# Editing a nanobody against a Streptomyces thioredoxin

This site on a Streptomyces thioredoxin sets greasy strand and helix surfaces beside charged side chains. A binder has to cover the hydrocarbon while compensating any polar group it strips of water. Here a nanobody attempts that, with each trial editing the parent, the best design so far. All structures and binding effects are computed, not measured.

Target: MSLIAFLSPNCAPCRTKLPELVAYATAEPGGPDRMLAVVVGEPEECERFVRELSPVARVVVEPKGGPVCAALRVDAFPATLRVHADRDRTVVIGHVVDLAREASRR

Starting nanobody: QVQLQESGGGLVQAGGSLRLSCAASAATFRIDIMGWYRQAPGKERAAAAAAAADGSAGAADSVKGRFTISRDNAKNTVYLQMNSLKPEDTAVYYCAAIVFRGGIRLYWGQGTQVTVSS

Computed backbone of the complex, before any changes:
């Protein structure tokens, strides 16, 4: 089970969420391939988020306008989507509100 | 394994147009997100546009109205139509694929140069 997290350094709730995501991803069996972090901001603004997330997740950066956010219909930060892929089925994406509850489900 | 092959770059005068294409060869499954990132000289690589398989797409504010992304899912191919090009659009453009199958996999193409002269 994999997560896609959307964060902006310019967003106060995102700054609070960052250590929670790092803790979740650190505990996740399967390593960094279990989380994609989409960090939205100018590259220099994103440096801390990229540094902290890169050991535990795959990280991409996008500028204002957020084309990956738009493609996945994410319009508020922070957001965390559950990704579920199966042999014969399409990916199911749902929102995750509580990372601690999500961790206990695994 | 996903291999990405970009084409369509080149030299163009300001105000001109280019169309980039990127095919995901050897992929036998749907690619969840395909997109274009660009890296200008001395700058960090940044996302320009991305599209999900269901047709949802977005572009960075700096290129909205000028760049249009589209996909042909049958060919696992993504296109970037670039109109009203400016010298500031000069960069190496990289195709990216994000696959959610068996974990999250991020694949990059080799890049194609776009040069916009004044």
């Amino acid at each position: 089970m994999s997560l896609i997290a959307f964060l902006s350094p310019n967003c106060a709730p995102c700054r609070t969420k960052l250590p929670e995501l790092v803790a979740y991803a650190t505990a996740e069996p399967g390593g960094p391939d279990r989380m994609l972090a989409v960090v939205v901001g100018e590259p220099e603004e994103c440096e801390r988020f990229v540094r902290e997330l890169s050991p535990v997740a795959r990280v991409v950066v996008e500028p204002k306008g957020g084309p990956v956010c738009a493609a996945l219909r994410v319009d508020a930060f922070p957001a965390t989507l559950r990704v579920h892929a199966d042999r014969d089925r399409t990916v199911v994406i749902g929102h995750v509100v509580d990372l601690a509850r999500e961790a206990s489900r695994r | 394994q996903v291999q990405l092959q970009e084409s369509g770059g080149g030299l163009v005068q300001a105000g001109g147009s280019l169309r980039l294409s990127c095919a995901a060869s050897a992929a036998t499954f749907r690619i969840d997100i395909m997109g274009w990132y660009r890296q200008a000289p001395g700058k960090e690589r940044a996302a320009a546009a991305a599209a999900a398989a269901d047709g949802s797409a977005g572009a960075a504010d700096s290129v909205k109205g000028r760049f249009t992304i589209s996909r042909d899912n049958a060919k696992n191919t993504v296109y970037l139509q670039m109109n009203s090009l400016k010298p500031e659009d000069t960069a190496v453009y990289y195709c990216a694929a994000i696959v959610f199958r068996g974990g999250i996999r991020l694949y990059w193409g080799q890049g194609t140069q776009v040069t916009v002269s004044s």

Numbering is sequential along each chain, not antibody-specific. Edited residues always belong to the nanobody, whose binding loops are CDR1, CDR2 and CDR3.

## Trial 1: Phe100 to Val

Q: What does a smaller hydrophobe do in CDR3?

A: Predicted binding is reduced. Phe100 rests on target strand residues Ile4 and Val83, whereas valine only grazes Val83, Ala85 and Thr90. It is probably too short for this greasy patch.

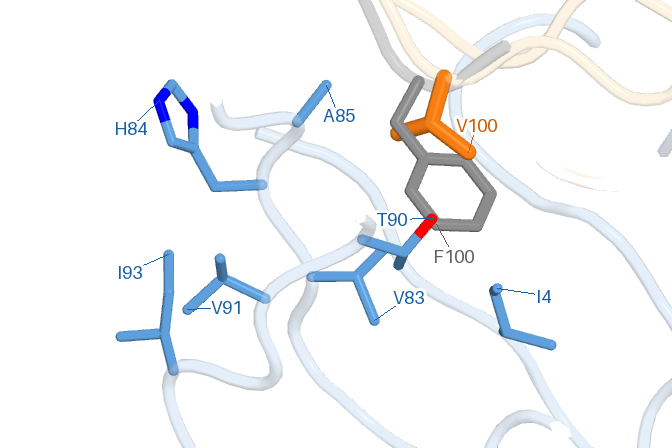
Phe100 to Val near target Ile4 and Val83, with the old side chain gray, the new orange and target residues blue. Throughout, dashed lines are the polar contacts of just the one model drawn; the discussion ignores those that don't recur across predictions.

## Trial 2: Asp32 to Lys, Ser56 to Thr, Gly58 to Leu, Ala59 to Val

Q: How do one CDR1 and three CDR2 edits fare together?

A: Predicted affinity is far lower. Ser56 had touched target Ala71 and hydrogen-bonded to Arg73, while the others made little contact. The variant has no reliable pose, so the cause is unclear.

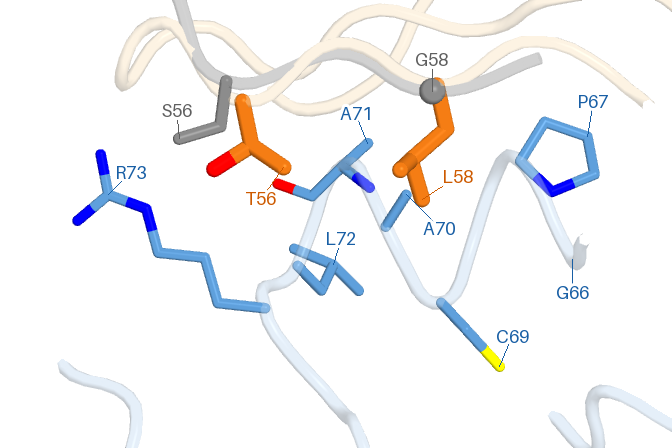
Gly58 to Leu and Ser56 to Thr, overlaid on the parent's pose near target Pro67, Ala71 and Arg73.

## Trial 3: Gly58 to Arg, Ile104 to Tyr

Q: What follows from enlarging residues in CDR2 and CDR3?

A: Predicted binding is reduced. Arg58 hydrogen-bonds to the backbone of target Gly65, and Tyr104 keeps isoleucine's partners while reaching the target's Arg58. However, the pose shifts and binder Arg105 loses its salt bridge to target Asp33, which may outweigh those gains.

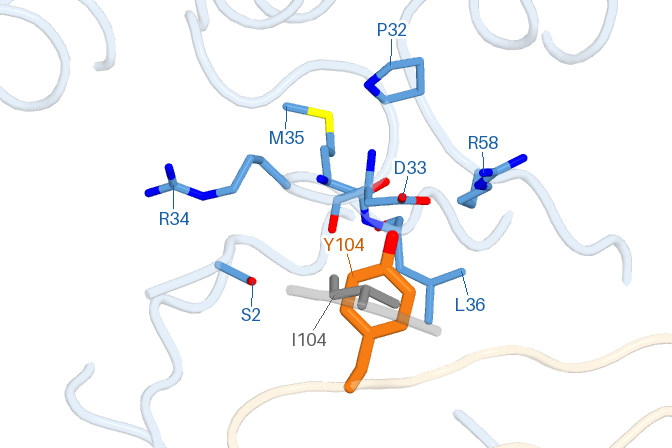
Ile104 to Tyr beside target Asp33, Met35, Leu36 and Arg58.

## Trial 4: Arg30 to Val, Gly58 to Leu, Ala59 to Trp, Phe100 to Met

Q: How do hydrophobic replacements across all three loops fare?

A: Predicted binding is greatly reduced. No dependable pose emerges. Leu58 appears in both trials with this problem, but is never tested alone, and Phe100's ring is also gone here.

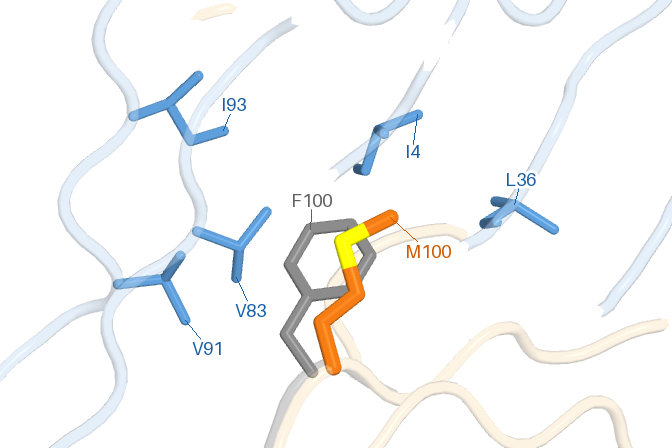
Phe100 to Met, overlaid on the parent's pose near target Ile4, Leu36 and Val83.

## Trial 5: Ser56 to Tyr, Gly103 to Arg

Q: What do a CDR2 ring and a CDR3 charge bring?

A: Predicted binding is greatly improved, and both edits carry forward. Tyr56 trades serine's hydrogen bond for packing on target Arg73 and still touches Ala71. Where glycine made little contact, Arg103 forms a salt bridge with target Asp33, despite the like charge of neighboring Arg34. Either edit could contribute.

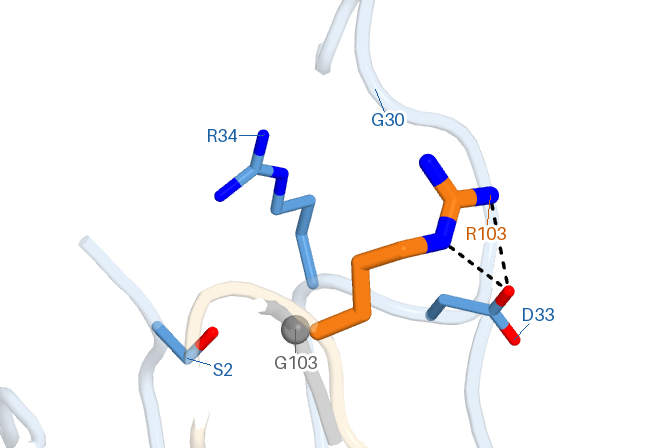
Gly103 to Arg beside target Asp33 and Arg34.

## Trial 6: Arg30 to Gln, Tyr56 to Phe

Q: Do a CDR1 charge and a CDR2 hydroxyl matter?

A: Predicted binding is essentially unchanged, so the parent stays. Residue 30 only brushes the target either way. Phe56 lies against target Ala71 and Arg73 as tyrosine does, suggesting the hydroxyl is dispensable.

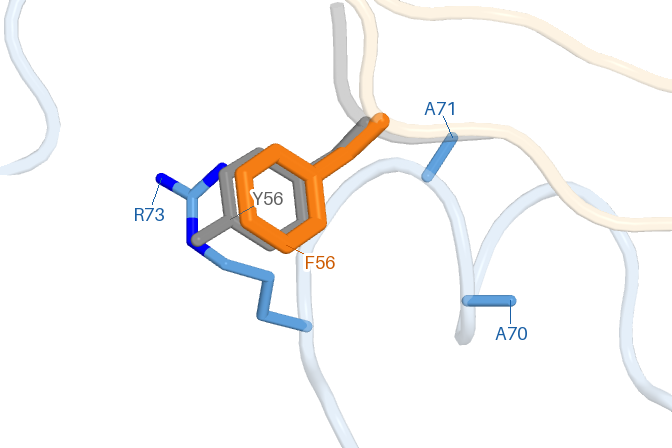
Tyr56 to Phe beside target Ala71 and Arg73.

## Trial 7: Arg30 to Lys, Asp32 to Ile, Tyr56 to Ile, Ile98 to Ser

Q: What happens when polarity is rearranged across the loops?

A: Predicted affinity falls sharply. Lys30 reaches target Arg89 and Ile56 keeps tyrosine's partners. But Ile32 gives up aspartate's hydrogen bonds to target Thr90, and Ser98 largely leaves target Leu36. Both losses are plausible causes.

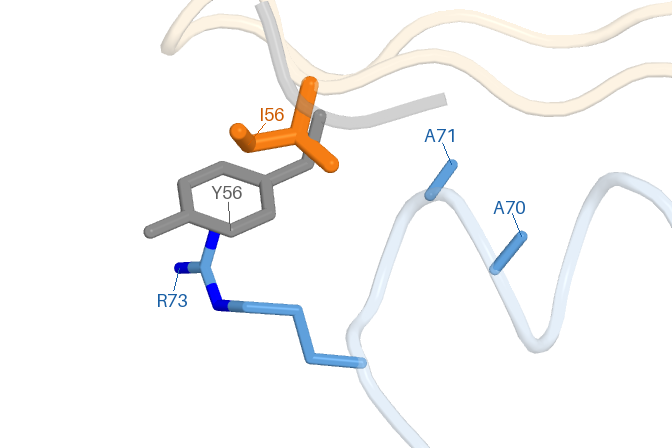
Tyr56 to Ile beside target Ala71 and Arg73.

## Trial 8: Arg30 to Ser, Tyr56 to Arg, Gly58 to Ala, Arg103 to Val

Q: What comes of redistributing the loops' positive charge?

A: The variant is far inferior by the predicted score. Val103 touches target Asp33 but cannot pair with its charge. Arg56 swaps packing for a hydrogen bond to target Ala70's backbone, and binder Asp54 loses its salt bridge to target Arg73. Ala58's new contact with target Pro67 apparently cannot compensate.

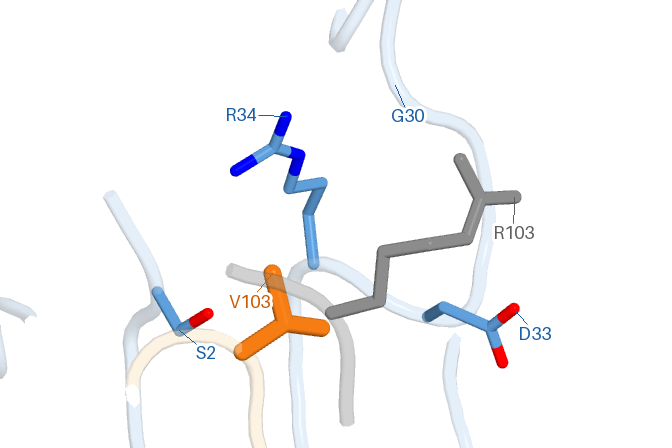
Arg103 to Val beside target Asp33 and Arg34.

## Trial 9: Arg101 to Gly

Q: What does removing this CDR3 side chain do?

A: Predicted affinity is higher, and Gly101 joins the parent. Arginine's contacts with target Ala85 and Arg87 give way to backbone hydrogen bonds from binder residues 101 and 103 to target Ser2. Binder Asp32 also pairs with target Arg89. Glycine may let the loop settle differently.

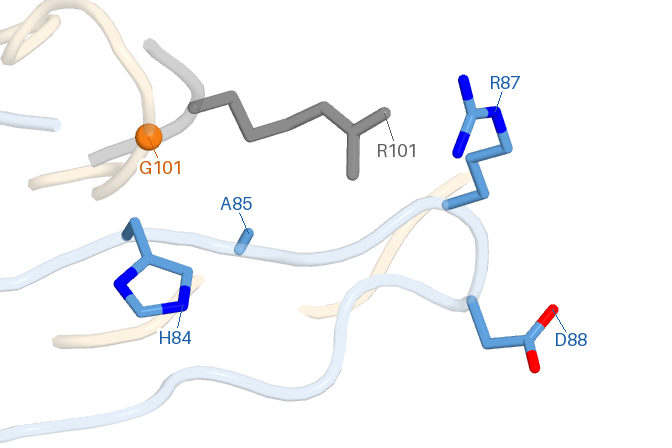
Arg101 to Gly near target Ala85 and Arg87.

## Trial 10: Ile98 to Phe

Q: How does another ring in CDR3 fare?

A: Predicted binding is about the same, and the parent stays. Residue 98 moves from target Leu36 to Val60, while binder Phe100 and Leu106 take over Leu36. Two lost backbone bonds to target Ser2 may offset the added packing.

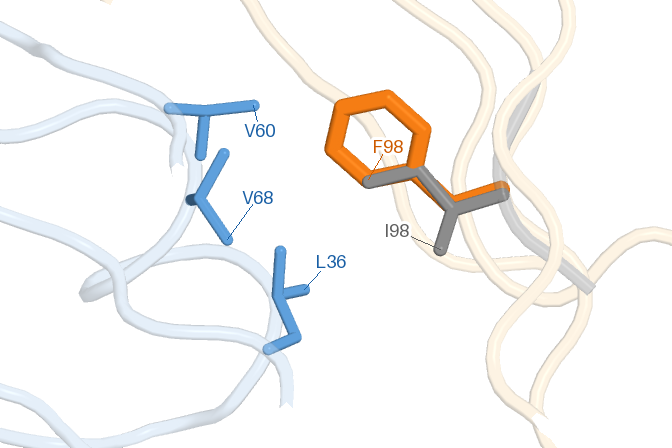
Ile98 to Phe near target Leu36 and Val60.

## Trial 11: Phe29 to Leu, Tyr56 to His, Ala57 to Val, Leu106 to Tyr

Q: What does reshuffling rings and aliphatic side chains achieve?

A: Predicted affinity is lower. Leu29 loses a faint contact, while CDR2's His56 and Val57 keep the same partners. CDR3's Tyr106 spreads over target Leu36, Arg58 and Val60, but framework residues Tyr37, Glu44 and Ala47 lose contacts. The larger residue may displace them.

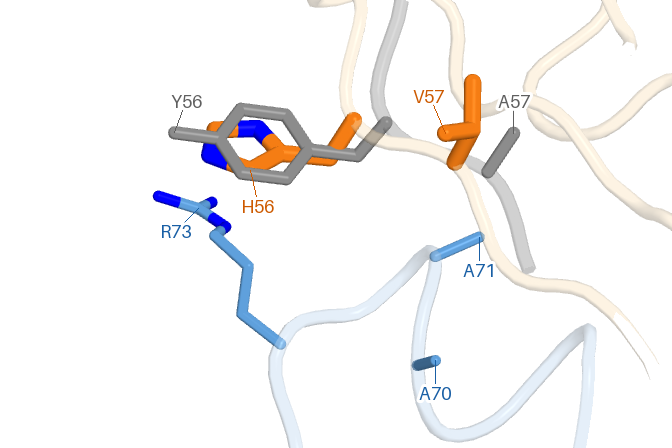
Tyr56 to His and Ala57 to Val near target Ala70, Ala71 and Arg73.

## Trial 12: Arg30 to Leu, Ala52 to Ile

Q: How do branched hydrophobes fare in CDR1 and CDR2?

A: Predicted binding is much reduced. Residue 30 loses its backbone bond to target Arg89, and binder Asp32 its salt bridge there. Ile52 touches target Ala71 as alanine does, but packing on target Val68 and Leu72 disappears. Its bulk may hold that helix away.

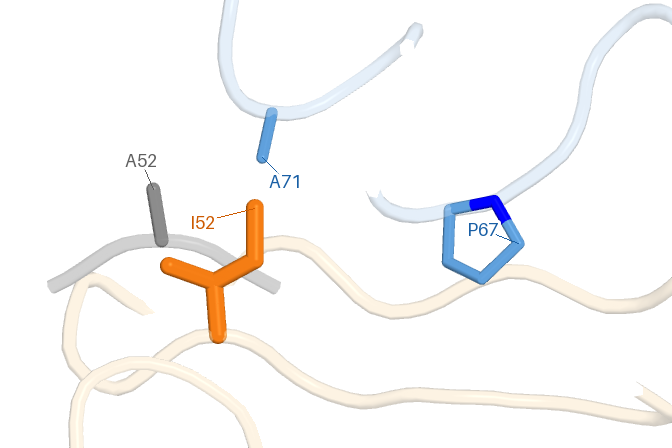
Ala52 to Ile beside target Pro67 and Ala71.

## Trial 13: Gly101 to Ser

Q: What does a small polar side chain do here?

A: Predicted affinity drops. Serine loses glycine's backbone bond to target Ser2 and merely skims Ala85. It seems to disturb the loop without offering useful packing in return.

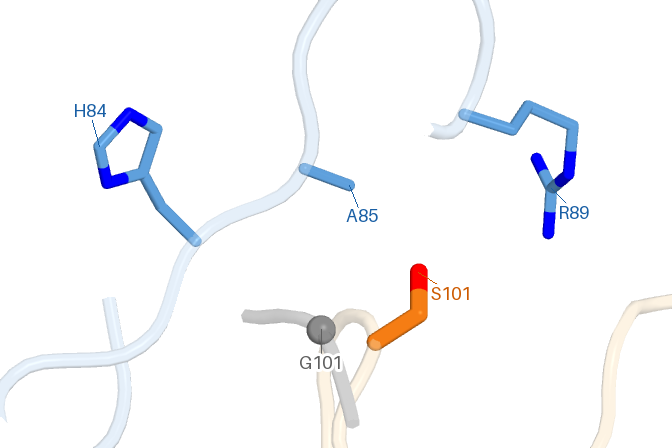
Gly101 to Ser near target His84, Ala85 and Arg89.

## Trial 14: Ile104 to Thr

Q: What if this CDR3 residue stays branched but turns polar?

A: Predicted binding is greatly reduced. Threonine keeps the backbone bond to target Asp33 and hydrogen-bonds to Ser2, but no longer packs against Leu36. A hydroxyl is probably a poor substitute for that hydrophobic cover.

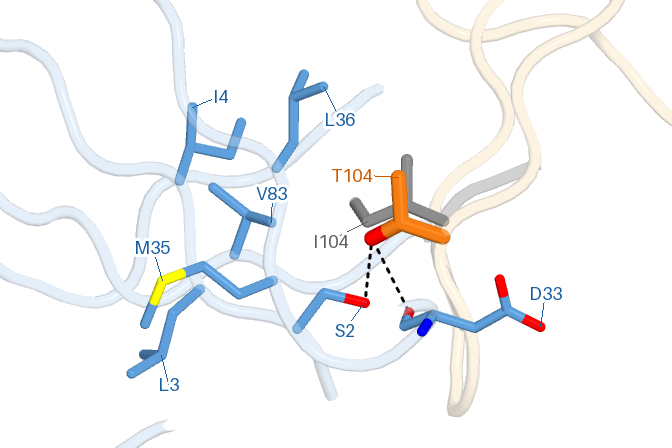
Ile104 to Thr near target Ser2, Asp33 and Leu36.

## Trial 15: Tyr56 to Asn

Q: Does this CDR2 position need a ring?

A: Predicted binding is roughly unchanged, leaving the parent in place. Asparagine still touches target Ala71 and Arg73, and hydrogen-bonds to the backbones of Ala70 and Ala71. Those bonds may compensate for the ring.

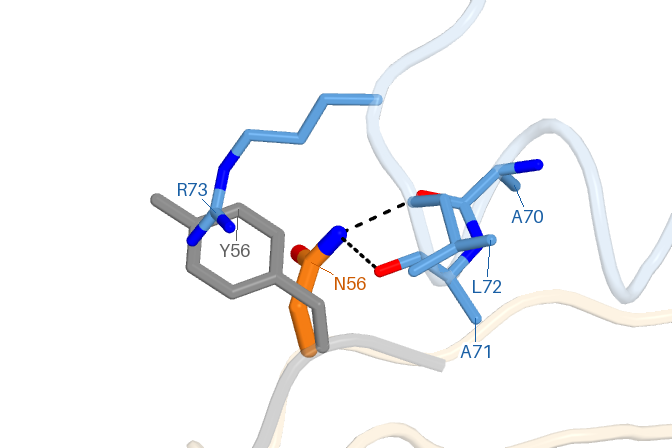
Tyr56 to Asn beside target Ala70, Ala71 and Arg73.

## Trial 16: Arg30 to Thr, Gly58 to Val, Val99 to Arg, Gly101 to Val

Q: What do three beta-branched residues and a relocated arginine produce?

A: Predicted binding is improved, and all these edits carry forward. The pose shifts: Thr30 hydrogen-bonds to target loop residue Asp88, and CDR3's Arg99 forms a salt bridge with it. Val58 meets target Gly66 and Pro67, while Val101 covers target Val83, His84, Ala85 and Thr90, packing that serine never supplied. No edit can be credited alone.

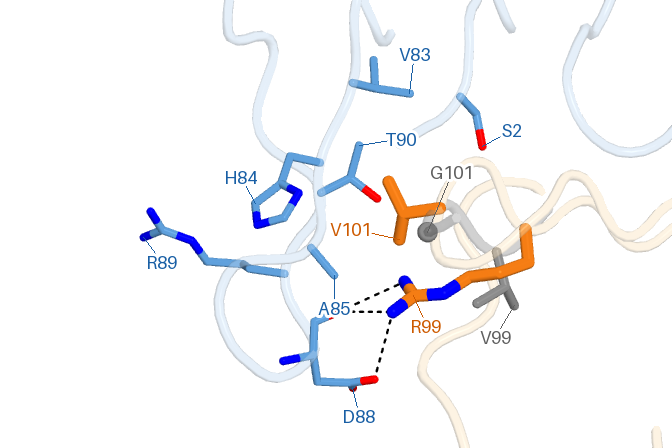
Gly101 to Val and Val99 to Arg near target Val83, Ala85, Asp88 and Thr90.

## Trial 17: Phe29 to His

Q: How does a more polar ring fare in CDR1?

A: Predicted affinity is far lower. Both rings only graze target Asp88, so the contacts do not explain the drop.

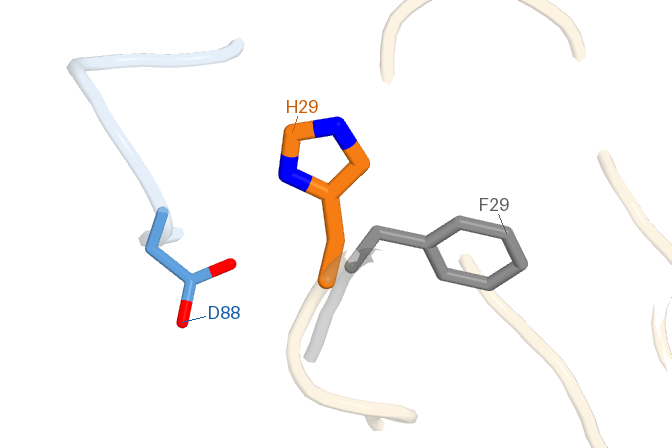
Phe29 to His near target Asp88.

## Trial 18: Phe29 to Val

Q: What about a small hydrophobe at that position?

A: Predicted binding is sharply reduced. Valine has no consistent target contact, and binder Thr30 loses its bonds to target Asp88. Together with the histidine result, this suggests that Phe29 supports CDR1's shape.

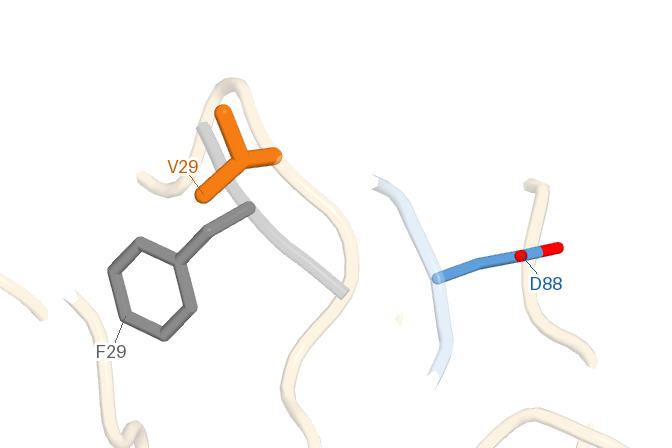
Phe29 to Val near target Asp88.

## Trial 19: Arg103 to Gly

Q: What happens when this CDR3 residue reverts to glycine?

A: Predicted affinity is much lower. The salt bridge to target Asp33 vanishes, the pose shifts and Gly103's backbone bonds to target Thr90 instead. Binder Thr30 and Asp32 also lose hydrogen bonds, so Arg103 probably anchors the wider arrangement.

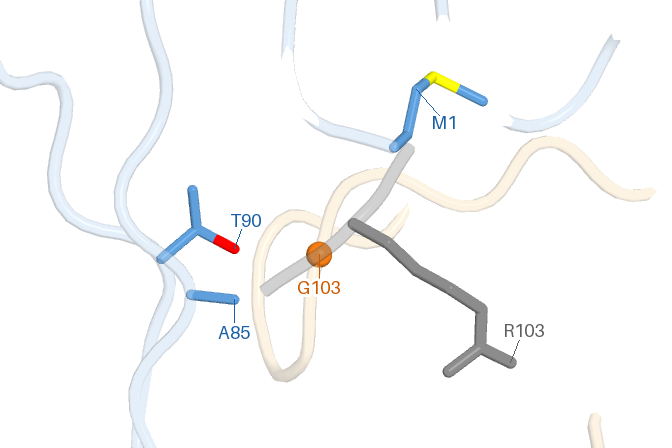
Arg103 to Gly, with the parent overlaid on the new pose near target Met1, Ala85 and Thr90.

## What this target wants

The best design comes from trial 16, with a confidently modelled interface and predicted binding far above the start. It carries Thr30, Tyr56, Val58, Arg99, Val101 and Arg103.

Final nanobody: QVQLQESGGGLVQAGGSLRLSCAASAATFTIDIMGWYRQAPGKERAAAAAAAADGYAVAADSVKGRFTISRDNAKNTVYLQMNSLKPEDTAVYYCAAIRFVGRIRLYWGQGTQVTVSS

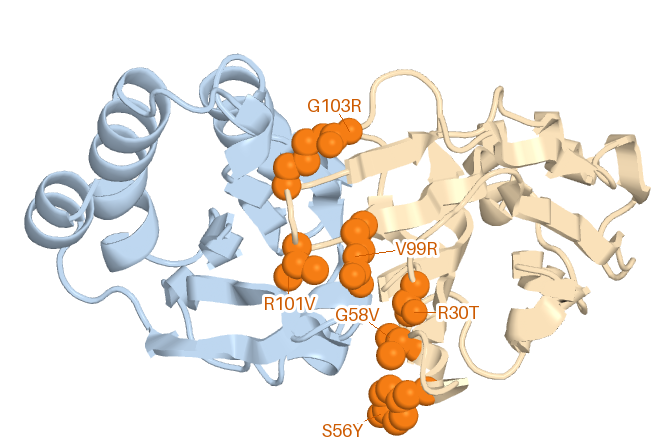
The final complex, with the target pale blue, the binder pale orange and side chains that differ from the start as orange spheres.

The predictions favor a hydrophobic CDR3 against the target's strands: a large residue like Phe100 over Ile4 and Leu36, and an aliphatic one like Ile104 over Met35 and Leu36. Around it they favor arginines facing acids, most clearly binder Arg103 against target Asp33. Binder Arg99 and Thr30 at target Asp88, Val58 and Val101 are supported only as a group. Framework residues Tyr37, Glu44 and Ala47 complete the interface around target Pro43, Val60 and Glu62.

Binder position 56 accepts tyrosine, phenylalanine or asparagine, and position 98 isoleucine or phenylalanine. The predictions argue against valine at 100, serine at 101, threonine at 104, losing Arg103, and replacing Phe29, even though it hardly meets the target.